Designing a minibinder for the Cdc25 phosphatase Ibp1

The target, Ibp1 from Sordariomycetes (possibly one domain of it): MSRFTIANLPRMEVAALSEQLRTLQAPDNSIAVVDVRDGDHIGGHIKGSKWVPSHQFDAQLPTLLRQLENTQTVVFHCALSKQRGPSAALQYIRAREAEHGAASIAAPDSANMSARTDSNDQRTSELEGEAHQKYTPVAQKVCVLRGGFSKWQEAHGTDERLTEAYVKDLWEDY

The starting binder, 63 residues long: NNNSEDERMYRILEKRMIEILRKIYDRGLAARFRRHLEKFLDRRDFKSARIVLDNLEAYIKLQ

Modelled complex:
């Protein structure tokens, strides 16, 4: 069972993501964006995002885990980030933890602050901790883009450095 | 001034629209995009039509 729920999944604001994307330098494994929209992907997408439609997510998950193994932050989103994005993030987290252990995913923000600071595990489990750490890639942050592409396009749809294939008229009803 | 050029482009993109929309399994999605594409073509917004058609081709590969 994952430590994560829909309610406690970390969220990233549109402005925070755009700032991180503007400062990327190649080669860069600091952040990746996973877009799980289906046909509603048409009308624009975040530049550089990986398009993994929700109906293919289970089939593509092993490949996605390999591609993102050493990425520091992974941001999932759909159109509104209320259902498909959070569900994909939870599935991804579960699969990564199953492969690499709980230390491979950074803890949820609020739960992490209260539990870990009083532990004596560092001294009594040094051999196990070091072996575990030696095989664990990174403590990856996995979060969901708040507001999804709907909110992203309001702020950055026309910015060609950040958004690709944007067609404004398709968003007139959102 | 370029009415014949626009008319030729309209016909090219309309034919492309018909061929692409035929390949979409989700008929509600196809109907939605037909309405948008027809609007773009009617007002000679060929750039928007082309972008949507390109993206629909990519969608078809993943459906």
């Amino acid at each position: 069972m994952s430590r994560f729920t829909i309610a406690n999944l970390p969220r990233m604001e549109v402005a925070a993501l755009s700032e991180q994307l503007r400062t990327l330098q190649a080669p860069d494994n600091s952040i990746a964006v996973v877009d799980v929209r289906d046909g509603d992907h048409i009308g624009g997408h975040i530049k550089g995002s990986k398009w993994v439609p929700s109906h293919q997510f289970d089939a593509q998950l092993p490949t996605l885990l390999r591609q993102l193994e050493n990425t520091q932050t992974v941001v999932f989103h759909c159109a509104l980030s209320k259902q498909r994005g959070p569900s994909a993030a939870l599935q991804y987290i579960r699969a990564r933890e199953a492969e690499h252990g709980a230390a491979s995913i950074a803890a949820p923000d609020s739960a992490n602050m209260s539990a870990r600071t009083d532990s004596n595990d560092q001294r009594t489990s040094e051999l196990e901790g070091e072996a575990h750490q030696k095989y664990t890639p990174v403590a990856q942050k996995v979060c969901v883009l708040r507001g999804g592409f709907s909110k992203w396009q309001e702020a950055h749809g026309t910015d060609e450095r950040l958004t690709e294939a944007y067609v404004k008229d398709l968003w007139e009803d959102y | 001034n370029n009415n014949s050029e626009d008319e030729r482009m309209y016909r090219i993109l309309e034919k492309r629209m018909i061929e692409i929309l035929r390949k979409i399994y989700d008929r509600g999605l196809a109907a939605r995009f037909r309405r948008h594409l027809e609007k773009f073509l009617d007002r000679r917004d060929f750039k928007s039509a082309r972008i949507v058609l390109d993206n629909l081709e990519a969608y078809i590969k993943l459906q």

The site combines exposed hydrophobic target residues (I42, W51, V167, L170) with acidic ones (D38, D169). Binder helix 2 lies against target G39, I42 and the stretch from V167 to L170, while helix 3 runs from target V167 past I42 toward W51 and Q56. Every structure and binding outcome here is a computer prediction, not a measurement. Each step makes one mutation in the working design, the best binder so far.

Step 1. Problem: In the model, does A58W, in binder helix 3, tighten or loosen the complex? Solution: It loosens it, so A58 stays. Alanine only grazes target W51, whereas tryptophan packs against it. The added contact does not explain the loss, but it shows that more contact need not mean a better design.

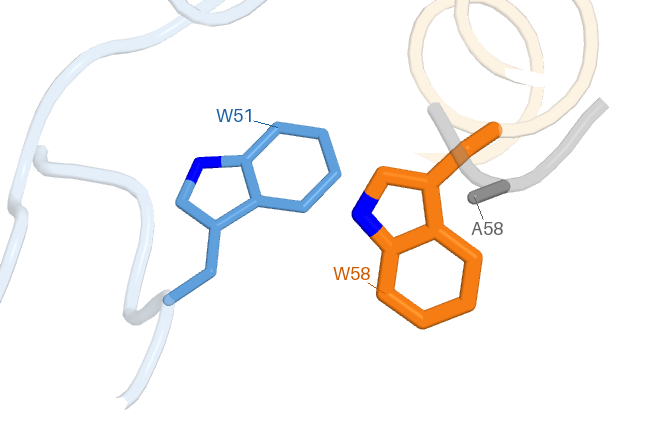
A58W beside target W51, with the old side chain gray, the new one orange and target residues blue. Only one of the repeated predictions is pictured each time, with dashes for its possible hydrogen bonds; the text counts only contacts that most of the models share.

Step 2. Problem: Gain, loss or no change from I24V, in a binder loop? Solution: A predicted gain, and V24 enters the working design. Neither isoleucine nor the smaller valine touches the target consistently, so contacts offer no explanation. The effect may lie within the binder's own fold.

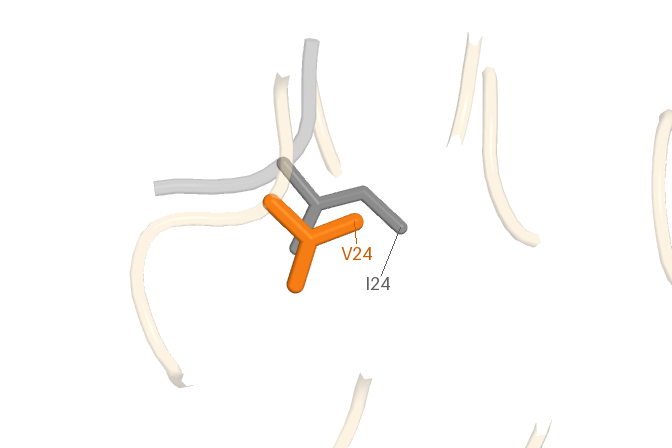
I24V, with no target residue near enough to draw.

Step 3. Problem: Any binding benefit from F33M, in binder helix 2? Solution: Yes, a predicted benefit, and M33 is kept. Phenylalanine packs on target I42 and L170, and methionine here retains only L170. However, binder R32 gains packing and a salt bridge with target D173, and binder F40 reaches target L170. The flexible side chain may let the helix settle closer to this patch.

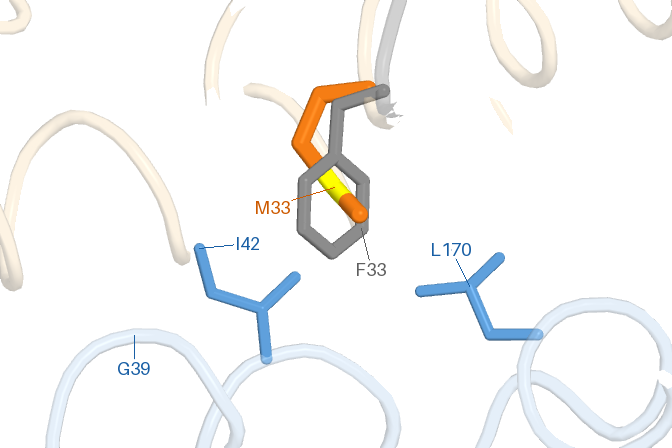
F33M with target G39, I42 and L170.

Step 4. Problem: Would Y59V, in binder helix 3, be a gain or a loss for binding? Solution: A predicted loss, so Y59 stays. Tyrosine spans target D38, G39, I42 and W51, while valine misses D38. The contacts just gained by binder R32 and F40 also disappear. Valine is probably too short to replace the broad ring.

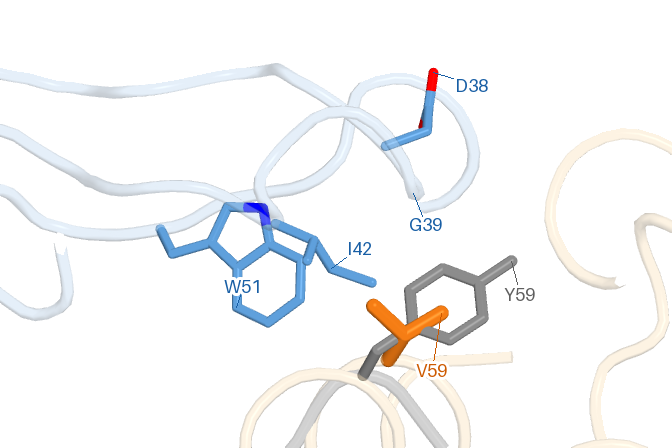
Y59V with target D38, G39, I42 and W51.

Step 5. Problem: Can you tell whether F40L, in binder helix 2, improves or worsens binding? Solution: It greatly worsens predicted binding and is dropped. Phenylalanine covers target V167, D169 and L170. With leucine, the model cannot place the binder reliably, so there are no new contacts to compare. Hydrophobicity alone seems insufficient without the ring's size and shape.

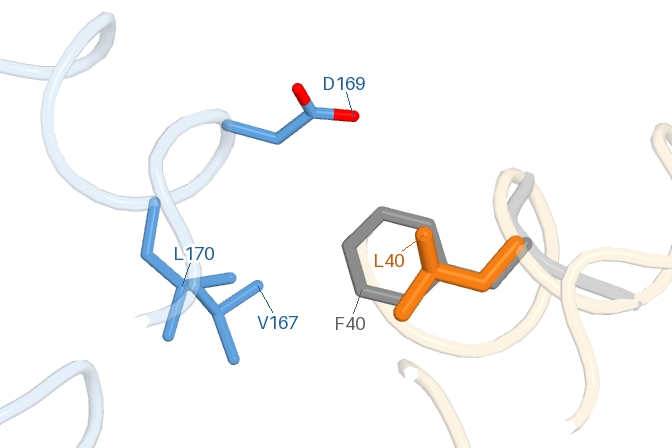
F40L overlaid on the working design's pose, with target V167, D169 and L170.

Step 6. Problem: Does H36Q, in helix 2, make this a better binder? Solution: No, the prediction is for a much worse one, and H36 stays. Histidine packs on target L170 and hydrogen-bonds to D173, but glutamine keeps only the packing. Binder R32 loses its hydrogen bond to the target L170 backbone and its packing on D173. Binder L29 shifts from target G39 to I42, and binder N55 gains hydrogen bonds to the target backbone, apparently too little to compensate.

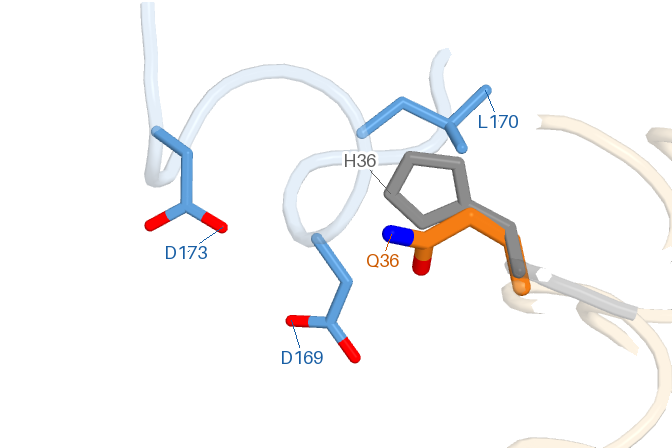
H36Q with target D169, L170 and D173.

Step 7. Problem: In the model, does V52M, in binder helix 3, tighten or loosen the complex? Solution: It loosens it, so V52 stays. Valine sits against target V167 and L170, while methionine touches only L170. Binder L29, R32 and N55 rearrange as in step 6, suggesting that the longer side chain nudges the binder out of place.

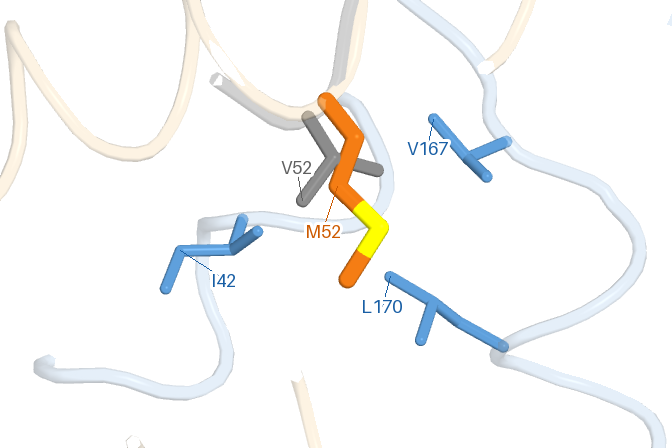
V52M with target I42, V167 and L170.

Step 8. Problem: Gain, loss or no change from L29H, in binder helix 2? Solution: A large predicted loss, so L29 stays. Both side chains rest on target G39, but with histidine, binder R32 stops packing on target D173 and Y174, and binder V52 leaves target L170. Glycine exposes the backbone, which may suit leucine better than a rigid, polar ring.

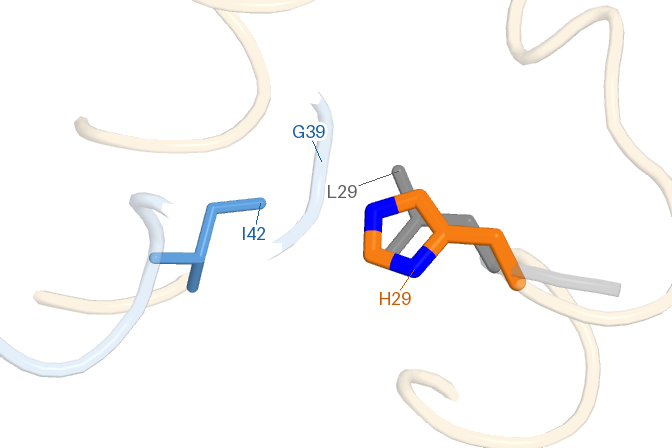
L29H with target G39 and I42.

Step 9. Problem: Any binding benefit from N55E, in binder helix 3? Solution: Yes, the model predicts one, and E55 joins the working design. Asparagine packs on target I42, and the longer glutamate reaches A165 as well. No salt bridge appears, so the benefit may owe more to reach, or to glutamate's greater liking for helices, than to charge.

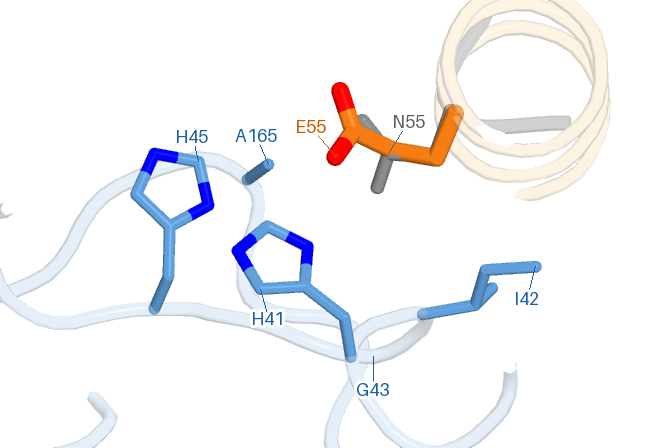
N55E with target H41, I42, H45 and A165.

Step 10. Problem: Would Y59L, in binder helix 3, be a gain or a loss for binding? Solution: A computed loss, and it is set aside. Of tyrosine's four target partners, leucine keeps only W51. Binder E55 gains a hydrogen bond to target H41, but binder M33 loses target L170. Like valine, leucine seems unable to cover the ring's footprint.

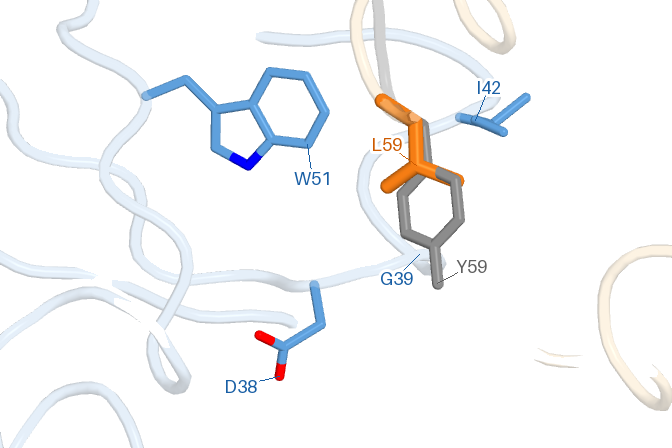
Y59L with target D38, G39, I42 and W51.

Step 11. Problem: Can you tell whether Y59K, at the same binder position, improves or worsens binding? Solution: It sharply worsens predicted binding, so Y59 remains. Lysine keeps target I42 and W51 and hydrogen-bonds to H41, but gives up D38 and G39. Binder V52 picks up target I42, while binder R32 loses its backbone hydrogen bond and salt bridge, and binder L62 leaves target P53. Placing a charge against hydrophobic residues may add to the cost of removing the ring.

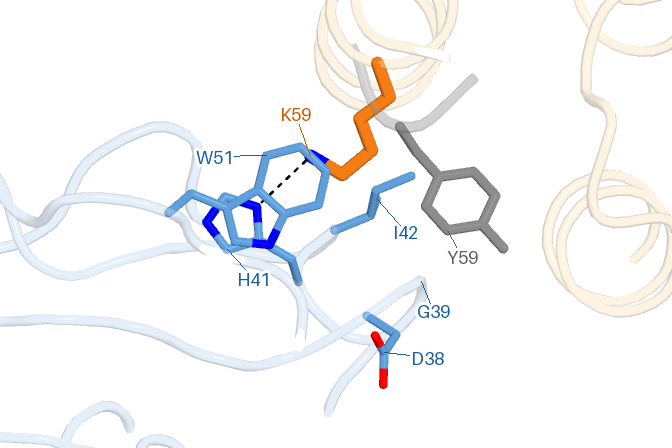
Y59K with target D38, G39, H41, I42 and W51.

Step 12. Problem: Does H36G, in helix 2, make this a better binder? Solution: No, a far worse one in the model, and it is discarded. Glycine hardly reaches target L170 and has no side chain to bond with D173. Binder R32 also loses its links to both residues. Both replacements for H36 forfeit the D173 hydrogen bond, which suggests it matters, and glycine may weaken the helix too.

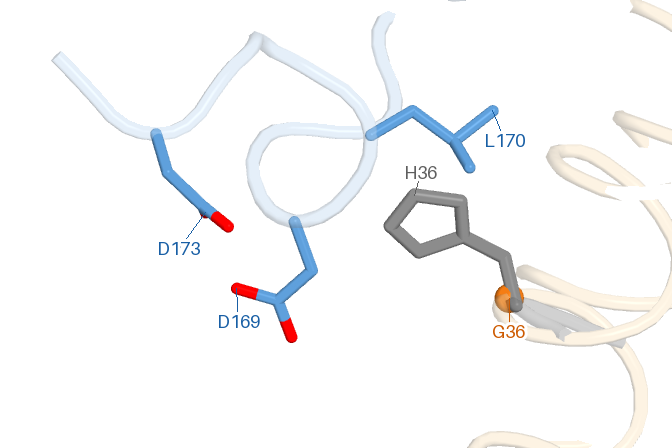
H36G with target D169, L170 and D173.

Step 13. Problem: In the model, does L62I, near the end of binder helix 3, tighten or loosen the complex? Solution: Neither; it fares about the same, and L62 stays. Isoleucine loses leucine's packing on target Q56 but still rests on W51 and P53. The backbone hydrogen bonds with target H55 and Q56 also persist, which probably explains the tolerance.

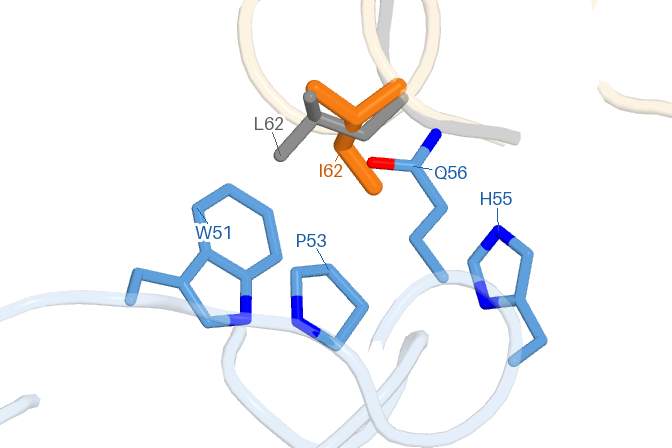
L62I with target W51, P53, H55 and Q56.

Step 14. Problem: Gain, loss or no change from S48L, in binder helix 3? Solution: No real predicted change, so S48 stays. Serine just brushes target V167, whereas leucine packs on it, and binder H36 adds packing on target D173. Binder F40, I51 and V52 already cover V167, perhaps leaving little to gain.

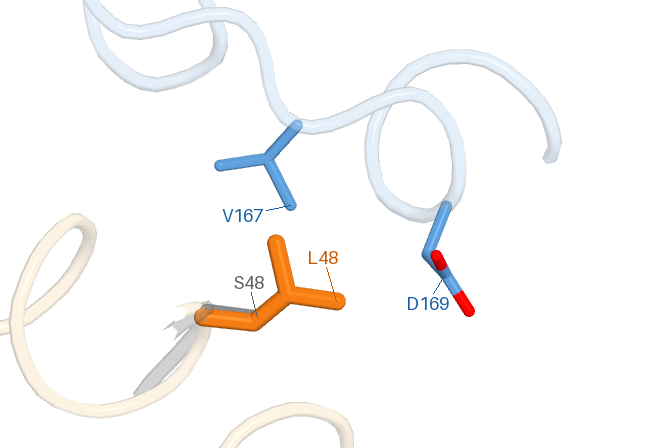
S48L with target V167 and D169.

Step 15. Problem: Any binding benefit from Y59M, in binder helix 3? Solution: None; it is a predicted liability, and Y59 is retained. Methionine holds target G39 and W51 but misses D38 and I42. Binder E55 bonds to target H41, while binder R32 loses its salt bridge with target D173. Every replacement tried here lacks a ring and loses D38, so tyrosine's breadth is the likely advantage.

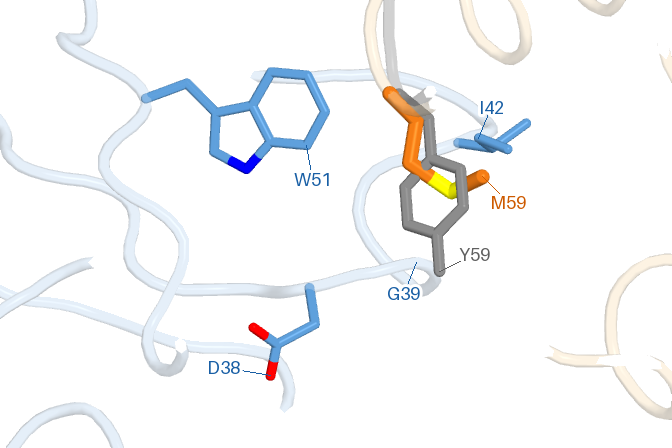
Y59M with target D38, G39, I42 and W51.

Step 16. Problem: Would V52H, in binder helix 3, be a gain or a loss for binding? Solution: A heavy predicted loss, so V52 stays. Valine nestles against target V167 and L170, but histidine yields no dependable model of the complex. Together with methionine's result, this suggests a tight space, where histidine's polarity could be a further burden.

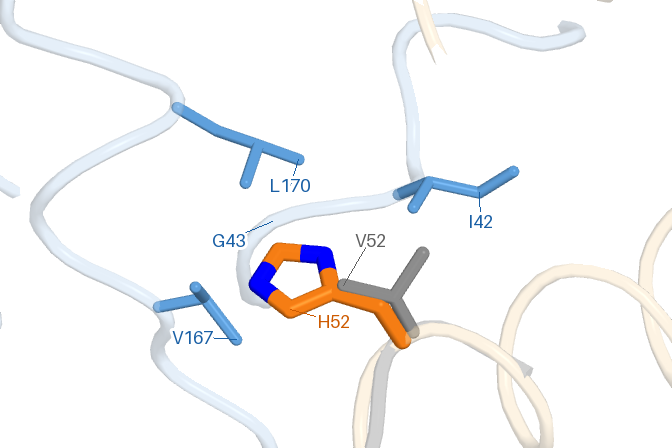
V52H overlaid on the working design's pose, with target I42, V167 and L170.

The best design carries I24V, F33M and N55E. It is predicted to bind far better than the starting binder, with a confidently modelled interface.

Its sequence: NNNSEDERMYRILEKRMIEILRKVYDRGLAARMRRHLEKFLDRRDFKSARIVLDELEAYIKLQ

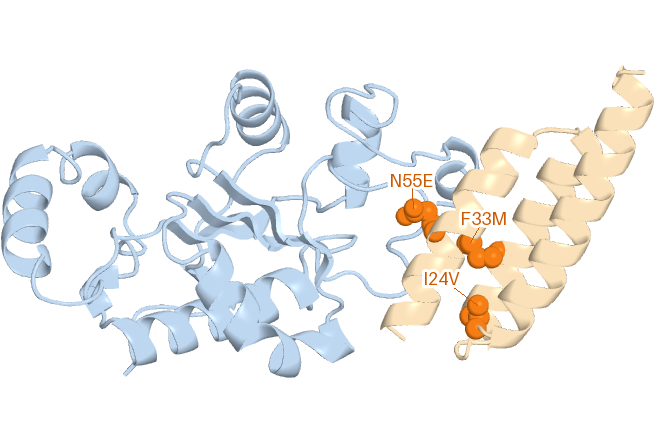
The final complex, with the target pale blue, the binder pale orange and the side chains changed from the start as orange spheres.

What does this target want? Around its V167 and L170, the predictions favor hydrophobic side chains of matching shape: aromatic F40, compact V52 and flexible M33, which also touches target I42 in the final model. On the neighboring acidic edge, they favor binder H36 hydrogen-bonding to target D173, alongside binder R32, which links target D173, Y174 and the L170 backbone. Binder R43 pairs with target D169, though neither arginine is tested by mutation.

Around target G39, I42 and W51, the predictions favor binder L29, the broad ring of Y59 and the reach of E55. Away from the interface, they prefer valine at binder position 24. Position 62 accepts leucine or isoleucine, and position 48 serine or leucine. They argue against removing the rings at 36, 40 and 59, enlarging 52, placing histidine at 29, or adding tryptophan at 58 for the sake of one more contact.